The target was a DUF4286 domain-containing protein from Cytophagia.

Target sequence: MILYNTTYSVADEVAADWLRWMKRFFLPAVMATELPVSHKILRLLTELDNGGTTYSVQLDFTTMADYAAYQQYHADALRERIQHRFGNQFISFDTLLEEA

Starting nanobody, numbered sequentially along its chain: EVQLVESGGGLVQPGGSLTLSCAASGFTYFIFYMAWYRQAPGKKRELVAGIEISGTADYMDSVKGRFTISRDNAKNSVYLQMNSLRAEDTAVYYCAAEVIGRGYHELYWGQGTLVTVSS

Here is the predicted structure of the unmutated complex.
């Protein structure tokens, strides 16, 4: 199982809106690709006081090939949708993991 | 052959209304998401409103409460009802359709329809 994690730091004033949008639009589009087998959004409970709300968005892939296909065909397009909606109101970084 | 054909643009006074329509034809894949974008002279193309197949809609902040997007899945058509139009709504409006599958992710564009809001 391959875990593709994106950590988002979202400006507090839009965090609730961002989370609703991710659940209603972004994740359904991700799952429409038929490449990830499951997903989860987690909120960081041990925040630093920096004016942002931190979320982990996790996608599980059965194989590296499915992850590679997601990156090749979908990742840029889906990232652009977030960028269009929320602009510079968030930052993010990615981590690719496997079960140990 | 995939086509998106917009209609309904025109000249309208401030405070007026227009309905834009877009008909999609020739698609062999499921259209997950349909949207309206606009581009004013000298500006980047921006998303105005989008609607997924479930009917869930989203809007840019400046048009909320004035514009309504809807879709007819049987006709592969999307509509934009524009009320309380302002000069800053003047732009070429483009229909877009997004198709998603395991080995493809395609965004298709119409040719655009001009909306001019002027007194």
């Amino acid at each position: 199982m391959i875990l593709y994690n994106t950590t988002y730091s979202v400006a507090d004033e839009v965090a609730a809106d961002w989370l609703r949008w991710m659940k209603r639009f972004f994740l359904p589009a991700v799952m429409a690709t038929e490449l990830p087998v499951s997903h989860k959004i987690l909120r960081l409970l041990t925040e630093l006081d920096n004016g942002g709300t931190t979320y982990s968005v996790q996608l599980d892939f059965t194989t590296m090939a499915d992850y590679a296909a997601y990156q090749q065909y979908h990742a840029d397009a889906l990232r652009e949708r977030i960028q269009h909606r929320f602009g510079n109101q968030f930052i993010s970084f990615d981590t690719l993991l496997e079960e140990a | 052959e995939v086509q998106l054909v917009e209609s309904g643009g025109g000249l309208v006074q401030p405070g007026g209304s227009l309905t834009l329509s877009c008909a999609a034809s020739g698609f062999t894949y499921f259209i997950f998401y349909m949207a309206w974008y606009r581009q004013a002279p000298g500006k980047k193309r921006e998303l105005v409103a989008g609607i997924e197949i479930s009917g869930t809609a989203d809007y840019m902040d400046s048009v909320k409460g004035r514009f309504t997007i809807s879709r007819d899945n049987a006709k592969n058509s999307v509509y934009l009802q524009m009320n309380s139009l302002r000069a800053e709504d003047t732009a070429v409006y483009y229909c877009a359709a997004e198709v998603i599958g395991r080995g493809y992710h395609e965004l298709y564009w119409g040719q655009g329809t001009l909306v001019t809001v002027s007194s």

All structures and outcomes were computed, and none was measured experimentally.

## Trial 1: A57 and I100

With A57->M + I100->T, the modelled interface deteriorated, and the starting nanobody remained the parent sequence. A57 in CDR2 had only grazed target F25, whereas I100 in CDR3 had rested against the target's helical residues A29, A32 and T33. The variant could not be placed reliably. A smaller, more polar threonine may have covered that patch less well, but the two substitutions were not tested separately.

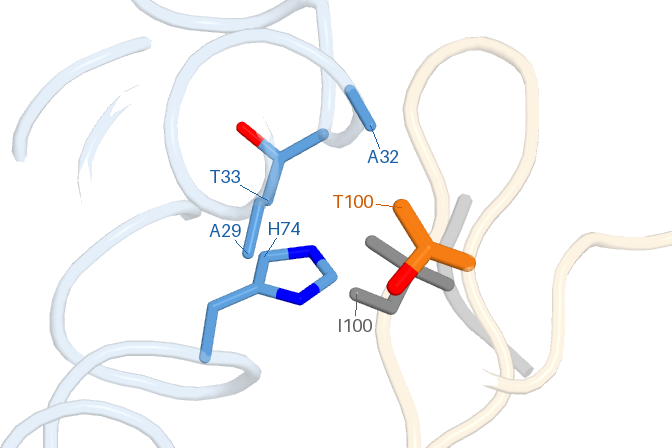
I100->T beside target A29, A32, T33 and H74, with the old side chain gray, the new one orange and target residues blue. The close-ups each come from a single predicted structure, whose polar contacts are dashed; a bond that most other predictions lack is treated as absent in the text.

## Trial 2: F32 and R102

F32->L + R102->L gave a poorer predicted binder and was dropped. F32 in CDR1 had covered target P28, A29 and A32. R102 in CDR3 had formed a salt bridge with target D66, leaned on L35 and hydrogen-bonded to the E34 backbone, while its own backbone bonded to target H74. The new contacts were uncertain. Leucine offers neither a broad ring nor a charge, so either loss could have mattered.

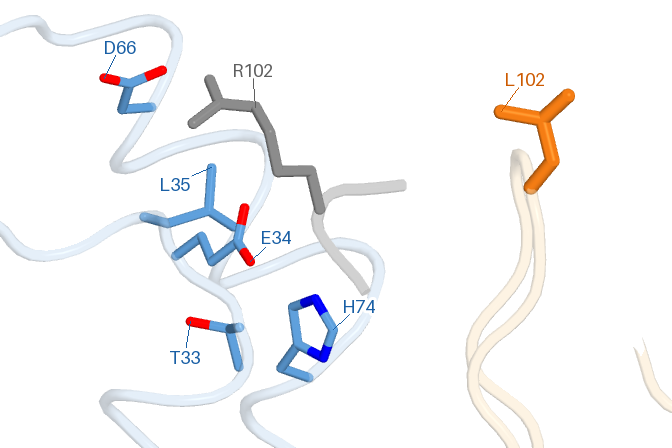
R102->L, overlaid on the parent's pose, with target T33, E34, L35, D66 and H74.

## Trial 3: Leucine at 101

G101->L was predicted to destabilize the complex and was not kept. This CDR3 glycine had hydrogen-bonded to target H74 through its backbone, which leucine could in principle also do. No dependable arrangement emerged for the variant, and the contacts did not explain the setback in this parent sequence.

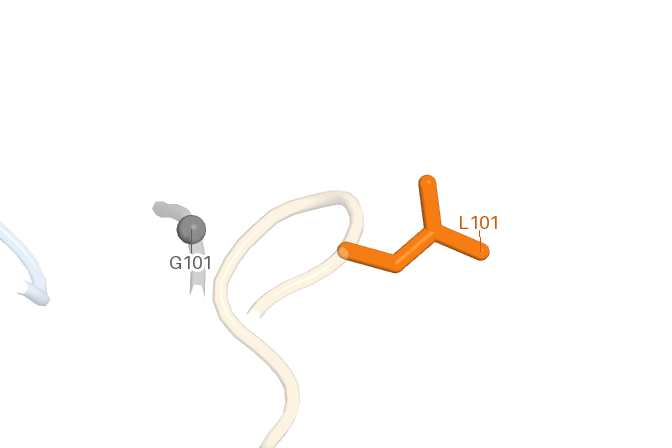
G101->L, overlaid on the parent's pose, with no target residue near enough to draw.

## Trial 4: Tryptophan at 101

G101->W was also expected to hurt, so glycine stayed. The model left open whether the backbone bond to target H74 survived. A bulky indole may have altered the conformations available to CDR3, although no particular clash was established.

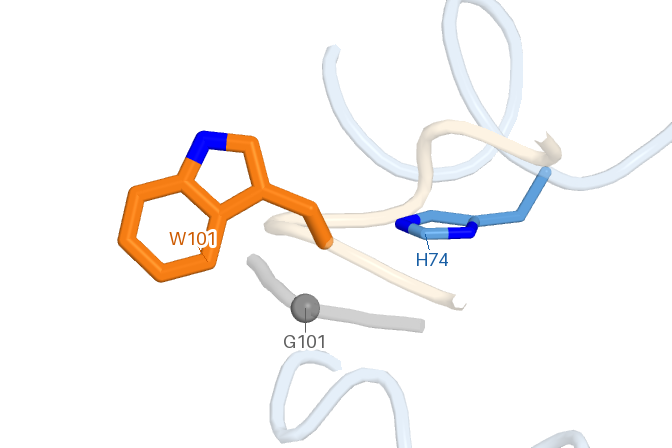
G101->W, overlaid on the parent's pose, near target H74.

## Trial 5: Y104

The modelled interface deteriorated with Y104->W, and the parent sequence stood. This CDR3 tyrosine had made only glancing contact with target Y73 and H74. The tryptophan variant had no well-defined binding mode, and such marginal contacts offered little explanation for the result.

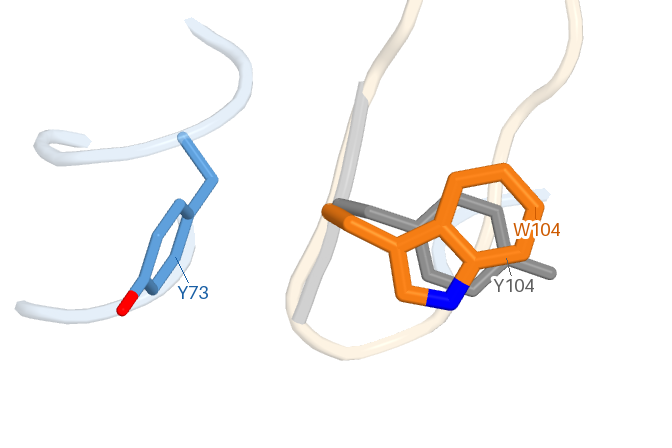
Y104->W beside target Y73.

## Trial 6: G103

G103->Y improved the modelled interface and entered the parent sequence. Glycine at this CDR3 position had scarcely reached target Y73, whereas tyrosine lay against both A69 and Y73. The gain probably came from placing a side chain over helical surface that glycine had left uncovered.

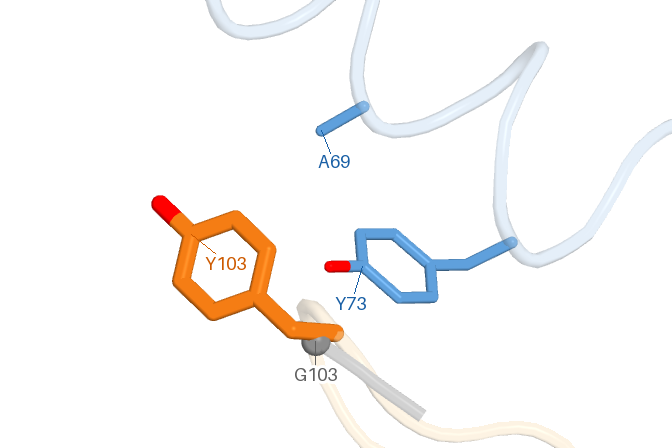
G103->Y beside target A69 and Y73.

## Trial 7: Methionine at 105

H105->M produced a far poorer predicted binder and was discarded. H105 in CDR3 had hydrogen-bonded to target H74 while nestling against H74, A77 and L78. Methionine's contacts could not be assigned with confidence. Its flexible, nonpolar chain was presumably a poor replacement for a ring that combined close packing with a directional bond.

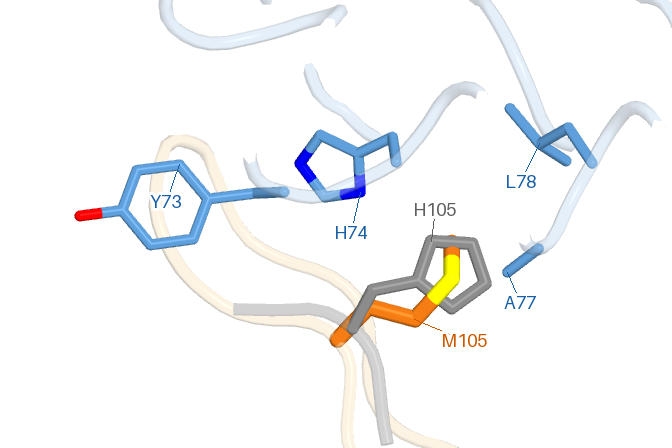
H105->M among target Y73, H74, A77 and L78.

## Trial 8: E98 and G101

E98->D + G101->A left the modelled interface essentially unchanged, and the pair was not adopted. Aspartate at CDR3 position 98 preserved the salt bridge to target R81 despite its shorter reach, and alanine kept the backbone bond to target H74. That bond therefore did not require glycine.

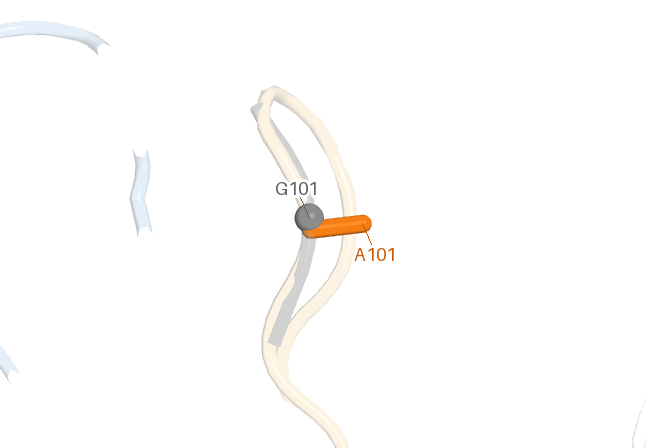
G101->A, with no target residue near enough to draw.

## Trial 9: E98 and Y103

E98->H + Y103->F was predicted to destabilize the complex greatly and was set aside. E98 had paired with target R81, and Y103 had covered target A69 and Y73, but the variant's placement was unreliable. Phenylalanine retains the ring, whereas histidine gives up the negative charge. This made position 98 the likelier cause, although the trial did not isolate it.

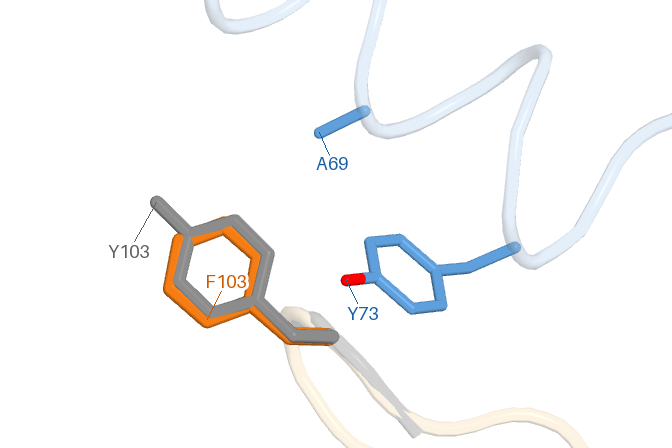
Y103->F beside target A69 and Y73.

## Trial 10: Arginine at 98

On its own, E98->R was expected to hurt severely, so glutamate was retained. The substitution put a positive charge where an acid had paired with target R81. No trustworthy geometry resulted, but loss of the salt bridge, perhaps compounded by repulsion, fitted the series: the variant with aspartate held level, and those with histidine or arginine fell far behind.

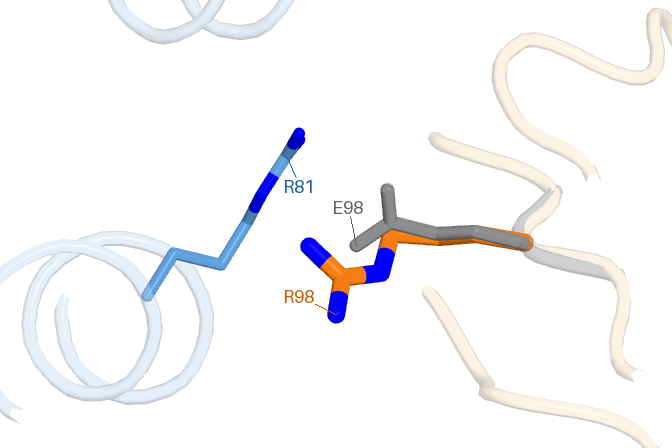
E98->R, overlaid on the parent's pose, near target R81.

## Trial 11: Asparagine at 103

Y103->N gave a comparable predicted binder, and tyrosine stayed in the parent sequence. Asparagine maintained contact with target Y73 but lost A69, while framework K64 of the binder came near the like-charged target R85. An aromatic ring thus seemed dispensable at 103, where reaching Y73 may have been enough.

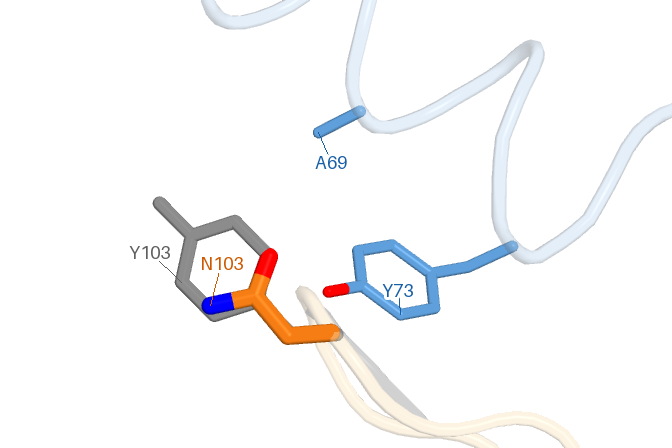
Y103->N beside target A69 and Y73.

## Trial 12: Asparagine at 105

After H105->N the modelled interface deteriorated sharply, and histidine was kept. The variant's contacts were unresolved. Asparagine can form hydrogen bonds, but it lacks the ring that had fitted against target H74, A77 and L78. Together with the methionine result, this suggested that the site favored histidine's shape and polarity in combination.

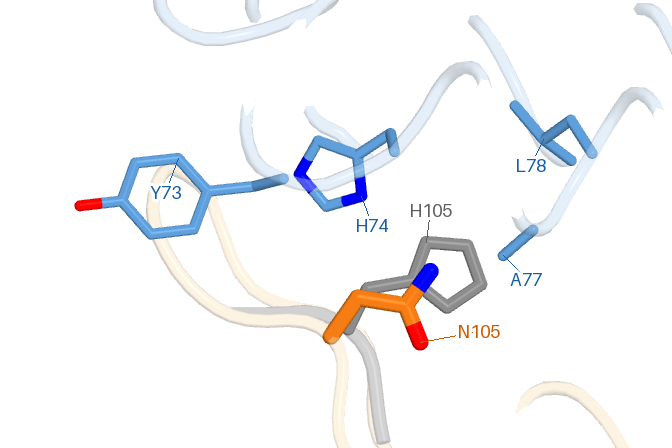
H105->N among target Y73, H74, A77 and L78.

## Trial 13: Glutamate at 100

I100->E made a much poorer predicted binder and went no further. Isoleucine had covered the small side chains of target A29, A32 and T33, and the glutamate variant found no convincing fit. Burying a charge on this largely nonpolar patch would probably be costly. The earlier threonine variant was consistent with the same preference for a hydrophobic residue.

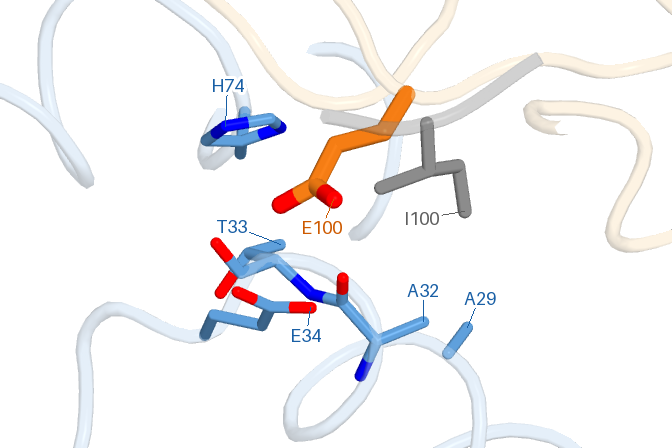
I100->E, overlaid on the parent's pose, with target A29, A32, T33, E34 and H74.

## Trial 14: Y33

Y33->A was predicted to stabilize the complex and was carried forward. This CDR1 tyrosine had lain against target R81 in the starting nanobody but only brushed it in the current parent sequence. Alanine made no persistent target contact, and binder K64 again approached target R85. These contacts did not account for the gain, although removing the ring may have given neighboring side chains more room.

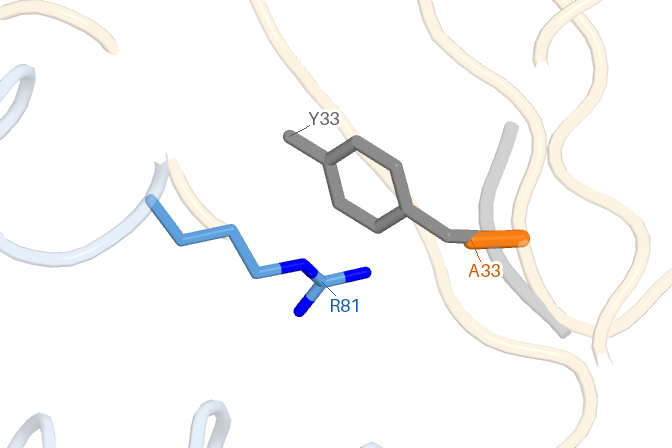
Y33->A near target R81.

## Trial 15: E52

E52->L was expected to help and joined the parent sequence. At this CDR2 position, both glutamate and leucine sat against target F25, so the partner stayed the same while the chemistry changed. Leucine probably suited the phenyl ring better because it supplied nonpolar surface without the cost of stripping water from a carboxylate.

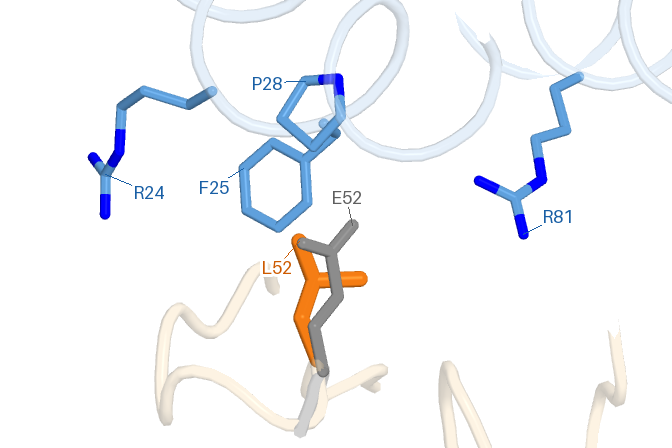
E52->L among target R24, F25, P28 and R81.

## Trial 16: F30 and G101

With F30->I + G101->L the modelled interface improved, and both substitutions were kept. Neither residue at CDR1 position 30 touched the target consistently, and L101 preserved the backbone bond to target H74. Elsewhere, binder D58 gained packing against target W21. G101->L had been unfavorable alone in trial 3, so its effect may have depended on F30->I or on the intervening substitutions. Neither member of the pair could be credited separately.

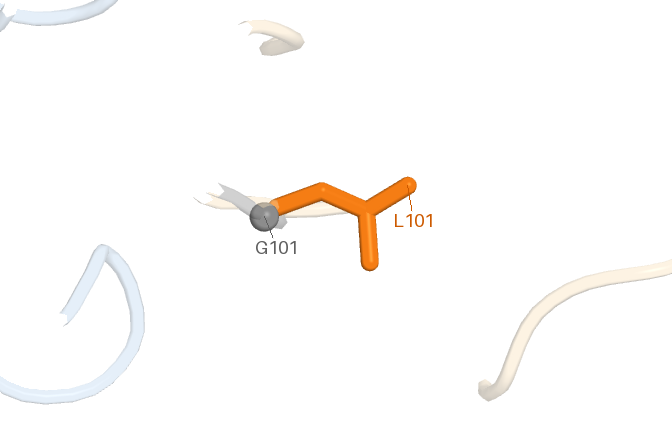
G101->L, with no target residue close enough to be shown.

## What the predictions favored

The best design combined F30->I + Y33->A + E52->L + G101->L + G103->Y. It was a far better predicted binder than the starting nanobody, and its interface was modelled with confidence.

Final sequence: EVQLVESGGGLVQPGGSLTLSCAASGFTYIIFAMAWYRQAPGKKRELVAGILISGTADYMDSVKGRFTISRDNAKNSVYLQMNSLRAEDTAVYYCAAEVILRYYHELYWGQGTLVTVSS

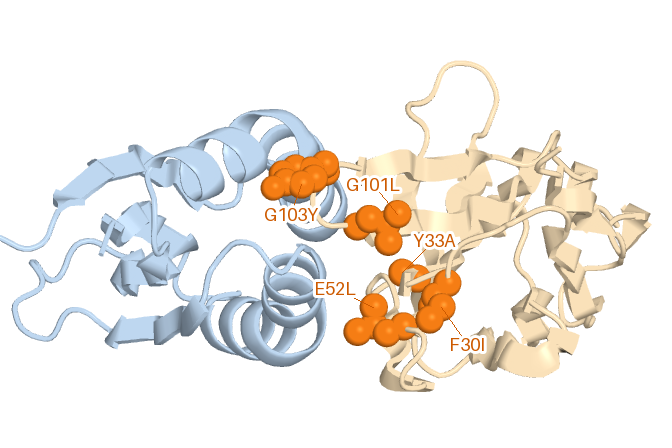
The final complex, with the target pale blue, the binder pale orange and side chains that differ from the start as orange spheres.

The predictions favored nonpolar side chains over the target's helical surface from F25 to T33: binder L52 on F25, F32 on P28, A29 and A32, and I100 on A29, A32 and T33. Complementary charges accompanied this packing, with an acid at binder position 98 meeting target R81 and binder R102 meeting target D66. In CDR2, D58 paired with target R85, T56 rested on R24 and F25, and the A57 backbone bonded to R24, though D58 and T56 were never varied.

Around target H74, the models favored histidine at binder position 105 and retained backbone hydrogen bonds from 101 and 102. Position 103 benefited from a side chain that reached target Y73, while binder position 33 did better with alanine than with tyrosine. The clearest changes to avoid were a positive charge at 98, a negative charge at 100, and methionine or asparagine at 105. Tryptophan was disfavored at 101 and 104, and leucine at 101 had to be judged together with the surrounding sequence.